# A nanobody against a Legionellales lipase

The target was a lipase from the bacterial order Legionellales, and its sequence may represent a single domain. The binding site combined residues near the N-terminus with a nearby strand and the surrounding loops and helices.

Target sequence: MSPISISDFRFMWRGKHVEVLKNEHANLLDNIAIHTGKKERALLLLHGFSSSPAVFRALVPSLPNYDTIVCPSLPGHAQNLLAFSQSTYQDWIKASEEFCEKLTKEYKKVDVLGLSLGGVLACHLSEQFALNHLYLLAPALALRININLALKLTTMLKGLGLRYVRNRAGNLRSNTYKELAYRQLPLNSIMQILKLIKSFNYEQPKCPTDLFLGALDEVVDSQKVASLFKDNPQVKIHWLYESAHVLPLDGELDAIIKTVQENFS

The binder was a nanobody, a single antibody domain with three binding loops, CDR1 to CDR3.

Starting design: EVQLVESGGGLVQPGGSLRLSCAASGFDIFFDYLSWVRQAPGKGLEWIGRIKNEDDTNYNPSLKSLVTISRDNSKNTLYLQMNSLRAEDTATYYCARANGGGLKASYWGQGTTVTVSS

Residues are numbered sequentially along each chain, not by an antibody scheme. All structures and effects on binding were computed rather than measured, and reflect how a structure prediction model judged the interface.

## CDR3 and CDR2 around the target's Asn27 to Ile32

Round 1 combined p.Gly100Asp and p.Gly102Asp in CDR3. The binder's Gly100 had grazed the target's Asn27, Asp30, Asn31 and Ile32, and its Gly102 the target's Asn27 and Leu28. The pair was annotated as strongly reducing predicted affinity. The variant could not be placed reliably, leaving its contacts unknown. Crowding, or repulsion from the target's Asp30, may have contributed, but neither swap could be blamed alone.

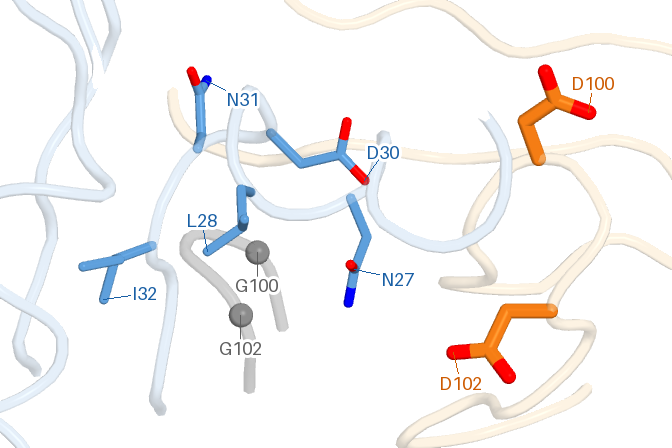
The p.Gly100Asp and p.Gly102Asp variant is overlaid on the earlier pose near target Asn27, Asp30 and Asn31, with old side chains gray, new ones orange and target residues blue. In every panel, a dashed line is a polar contact in that particular model; the description keeps to bonds found in a majority of the models.

Round 2 tried p.Asn53Asp in CDR2, where the asparagine had hydrogen-bonded to the target's Asn31 and the backbone of its Ser73. Against the target, this variant was predicted to perform far worse than the best design so far, still the starting sequence. No dependable pose emerged. Aspartate resembles asparagine in shape, so the likely cost was the added charge or the loss of a hydrogen-bond donor.

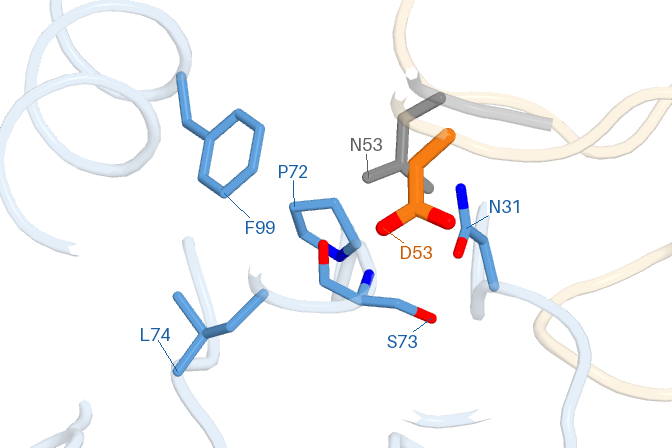
The p.Asn53Asp variant is overlaid on the earlier pose beside target Asn31, Pro72 and Ser73.

Round 3 made p.Gly101Asp in CDR3, whose glycine had formed backbone-to-backbone hydrogen bonds with the target's Asn27 and Asp30. The model said the swap greatly weakened the interface, and it left the binder's position uncertain. Even backbone bonds can depend on residue identity: lacking a side chain, glycine probably allowed a close approach or a bend that aspartate could not.

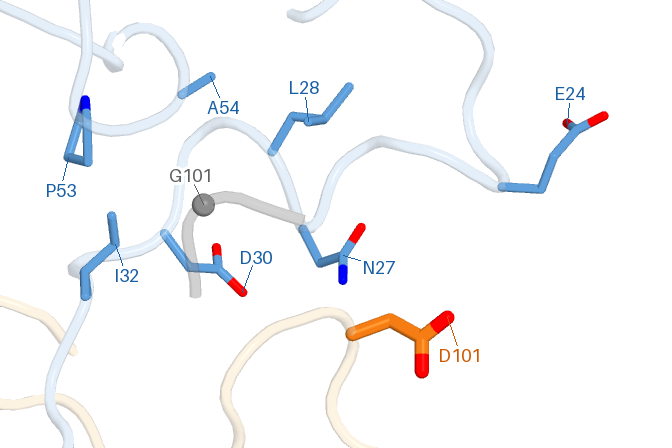
The p.Gly101Asp variant is overlaid on the earlier pose among target Asn27, Leu28, Asp30 and Ile32.

Round 4 introduced p.Gly102Met at the CDR3 glycine that had brushed the target's Asn27 and Leu28. With methionine present, predicted binding appeared sharply diminished. Its contacts could not be trusted, but methionine is uncharged, which suggested a problem of bulk or backbone shape.

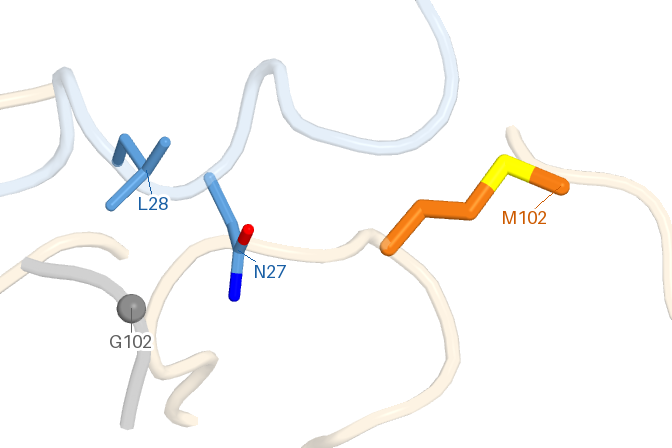
The p.Gly102Met variant is overlaid on the earlier pose next to target Asn27 and Leu28.

## Along the target's Ala33 to His35 strand

Round 5 tested p.Phe27Asp in CDR1, replacing a ring that had rested against the target's His35. The computational annotation was affinity-reducing. The new arrangement was uncertain, though a short, charged side chain would plausibly be a poor substitute for a broad aromatic surface against histidine.

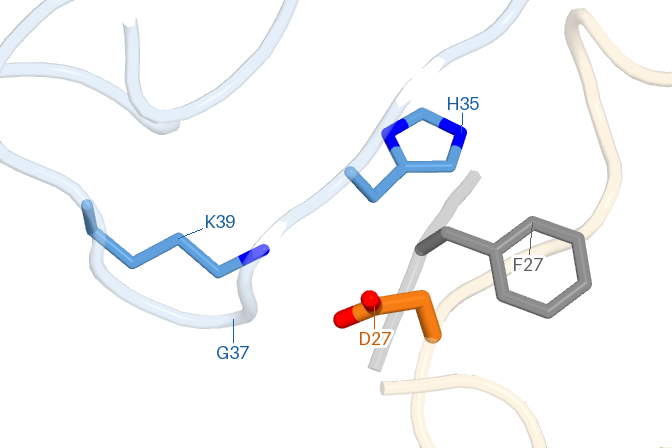
The p.Phe27Asp swap is shown with target His35, Gly37 and Lys39.

Round 6 made p.Asp32Met, also in CDR1. The aspartate had lain against the target's Ala33 and hydrogen-bonded to its His35. The variant was predicted to perform worse than the best design so far. No reliable placement was found, but methionine is a poor hydrogen-bond acceptor and probably could not replace the link to histidine.

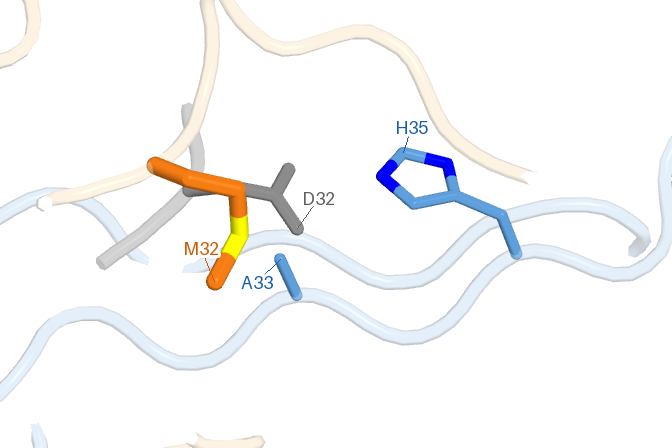
The p.Asp32Met swap is shown with target Ala33 and His35.

Round 7 tried p.Arg97Lys in CDR3, where arginine had hydrogen-bonded to the backbone of the target's Ala33. The model said the interface was about as strong as before. Lysine made the same bond, and the binder's Asn58 gained a contact with the target's Ile4. Either positively charged donor seemed adequate, and the starting design was retained.

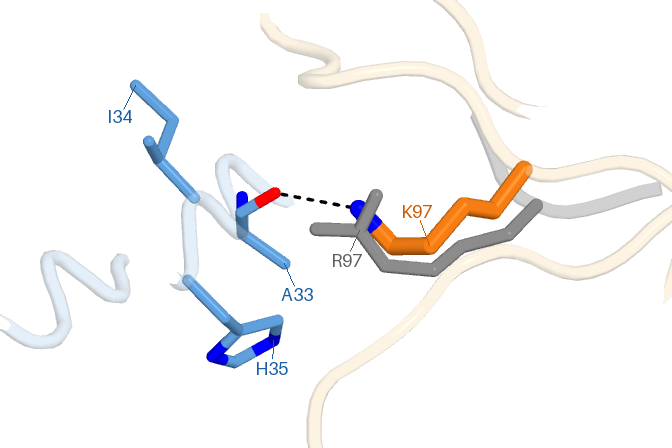
The p.Arg97Lys swap is shown beside target Ala33, Ile34 and His35.

## CDR2 beside the target's Gln79 and N-terminus

Round 8 introduced p.Asp56Leu in CDR2, where aspartate had leaned on the target's Gln79. With leucine present, predicted binding appeared enhanced, and the swap was carried forward. Leucine met the same glutamine. Stripping water from a charged group is costly without a compensating partner, so a nonpolar side chain probably suited this contact better.

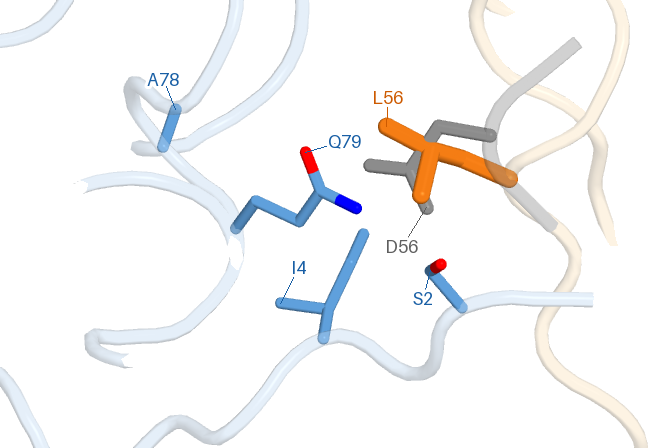
The p.Asp56Leu swap is shown with target Ser2, Ile4, Ala78 and Gln79.

Round 9 made p.Thr57Lys at the next CDR2 position, which had touched the target's Met1. The swap was annotated as enhancing predicted affinity and joined the best design so far. Lysine still touched that methionine, while the binder's Lys52 lost its hydrogen bond to the backbone of the target's Ala78. These contacts did not explain the gain.

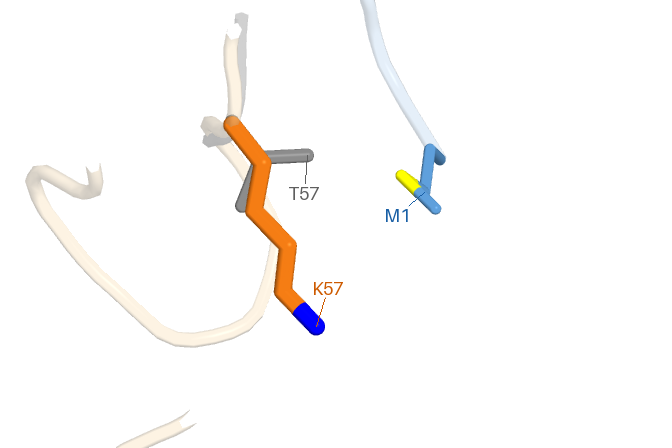
The p.Thr57Lys swap is shown beside target Met1.

## CDR3 and CDR1 around the target's Asp30

Round 10 paired p.Gly101Ile with p.Gly102Leu. Both CDR3 glycines had by then formed backbone hydrogen bonds with the target's Asn27, and the first also with its Asp30. The variant was predicted to perform far worse than the best design so far. It had no trustworthy pose. Acidic and hydrophobic replacements had both fared badly in this stretch, suggesting a need for glycine's small size or backbone freedom.

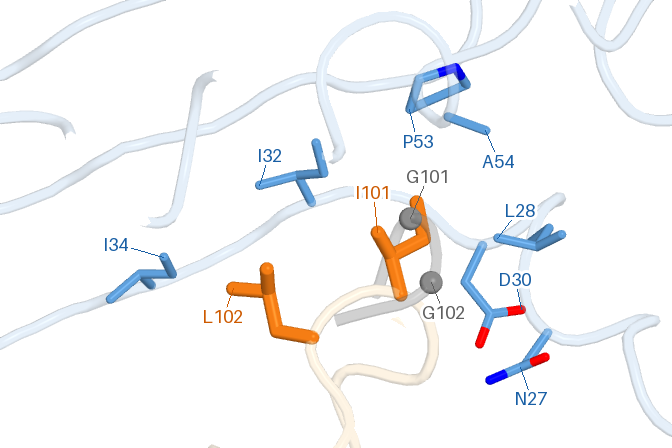
The p.Gly101Ile and p.Gly102Leu swaps are shown with target Asn27, Leu28, Asp30 and Ile32.

Round 11 tested p.Tyr33Asn in CDR1, where tyrosine had rested on the target's Asp30. The model said the swap strengthened the interface, and it was kept. Asparagine touched the target's Asp30 and Asn31 and hydrogen-bonded to the latter's backbone, while the binder's Lys52 regained its bond to the target's Ala78. The compact amide probably fitted this polar loop better than the large ring.

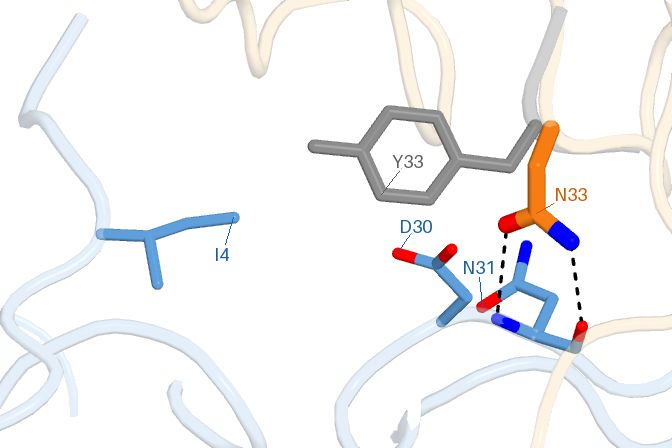
The p.Tyr33Asn swap is shown with target Ile4, Asp30 and Asn31.

## The target's N-terminus and its Asp30 to Ile34 stretch

Round 12 tried p.Leu56Phe in CDR2, where leucine had contacted the target's Gln79. With phenylalanine present, predicted binding appeared essentially unaffected, so leucine stayed. The ring reached the target's Pro3 and Ile4 as well as Gln79. Nonpolar character seemed to matter more here than extra reach.

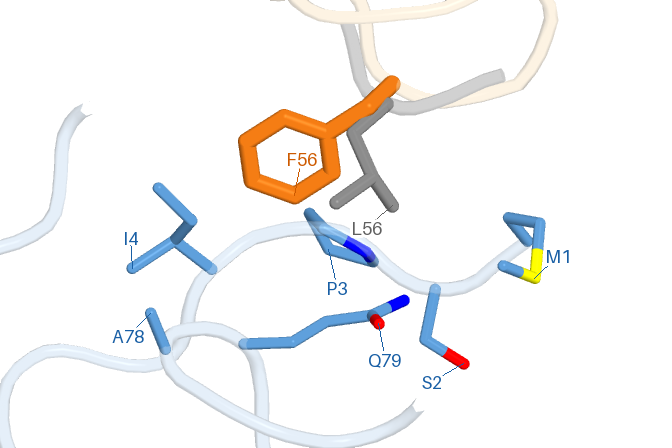
The p.Leu56Phe swap is shown with target Pro3, Ile4 and Gln79.

Round 13 combined p.Asn58Ser in CDR2 with p.Asn99Ser in CDR3. The binder's Asn58 had skimmed the target's Ile4, while its Asn99 had touched the target's Ile34 and shared a backbone hydrogen bond with the neighboring Ala33. The computational annotation was affinity-enhancing, and both swaps were carried forward. The new Ser58 grazed the target's Ser2, and the new Ser99 kept the backbone bond but lost the isoleucine contact. The binder's Arg97 also lost its bond to the target's Ala33. The contacts offered no clear reason for the gain, and neither swap could be credited alone.

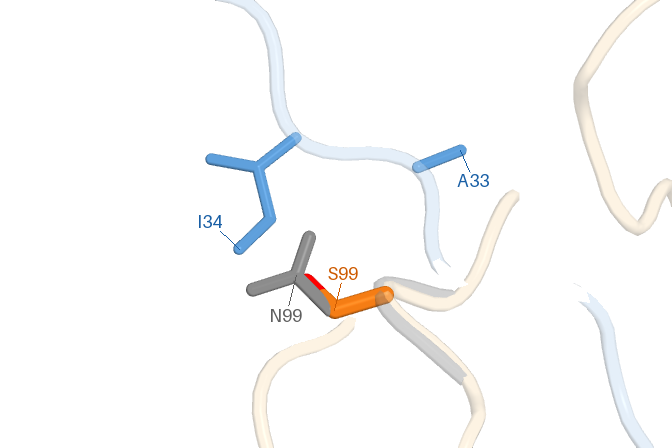
The p.Asn99Ser swap is shown beside target Ala33 and Ile34.

Round 14 made p.Asn33Asp in CDR1. The asparagine had touched the target's Asp30 and Asn31, hydrogen-bonding to the latter's backbone. The variant was predicted to perform worse than the best design so far and was set aside. Aspartate preserved those contacts but brought a negative charge close to the target's Asp30, making repulsion the likely cause. Elsewhere, a hydrogen bond to the target's Ser73 passed from the binder's Asn53 to its Lys52, and its Arg97 bonded to the target's Ala33 again.

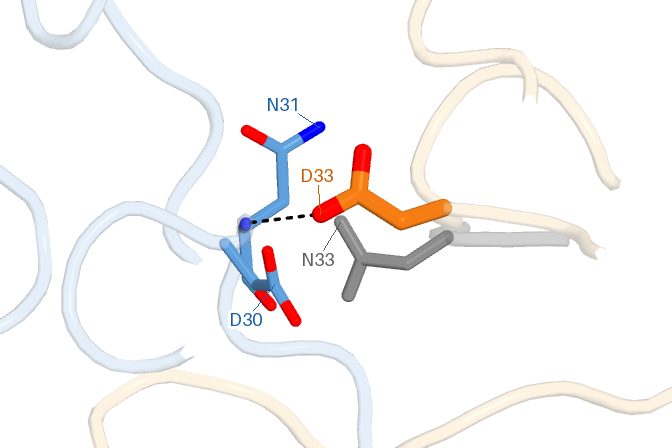
The p.Asn33Asp swap is shown with target Asp30 and Asn31.

## The interface as a whole

The best design overall came from round 13 and carried p.Tyr33Asn, p.Asp56Leu, p.Thr57Lys, p.Asn58Ser and p.Asn99Ser. Its interface was modelled with confidence, and its predicted binding was far better than that of the start.

Final design: EVQLVESGGGLVQPGGSLRLSCAASGFDIFFDNLSWVRQAPGKGLEWIGRIKNEDLKSYNPSLKSLVTISRDNSKNTLYLQMNSLRAEDTATYYCARASGGGLKASYWGQGTTVTVSS

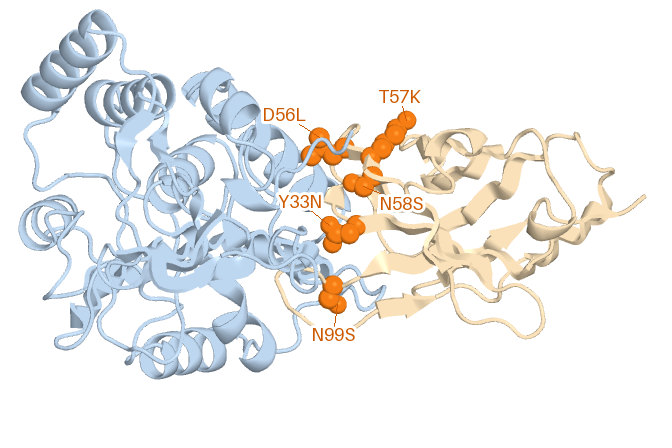
The final complex is shown with the target pale blue, the binder pale orange and side chains that differ from the start as orange spheres.

Several binder residues supported the modelled interface but were never varied. Phe30 and Phe31 lay against the target helix bearing Phe99 and Lys102, the binder's Leu103 met the target's Ile32, Val60 and Pro61, and the binder's Arg50 formed a salt bridge with the target's Asp30.

Among the binder positions tested, the predictions favored neutral amides at 33 and 53 beside the target's Asn31, with an aromatic ring at 27 and a hydrogen-bond acceptor at 32 facing its His35. They preferred a nonpolar side chain at 56 and accepted arginine or lysine at 97. Lysine at 57 and the serine pair at 58 and 99 were favored for unclear reasons. The predictions argued against aspartate at 27, 33 or 53, and strongly favored keeping the binder's glycine stretch at 100 to 102 free of bulky or acidic side chains.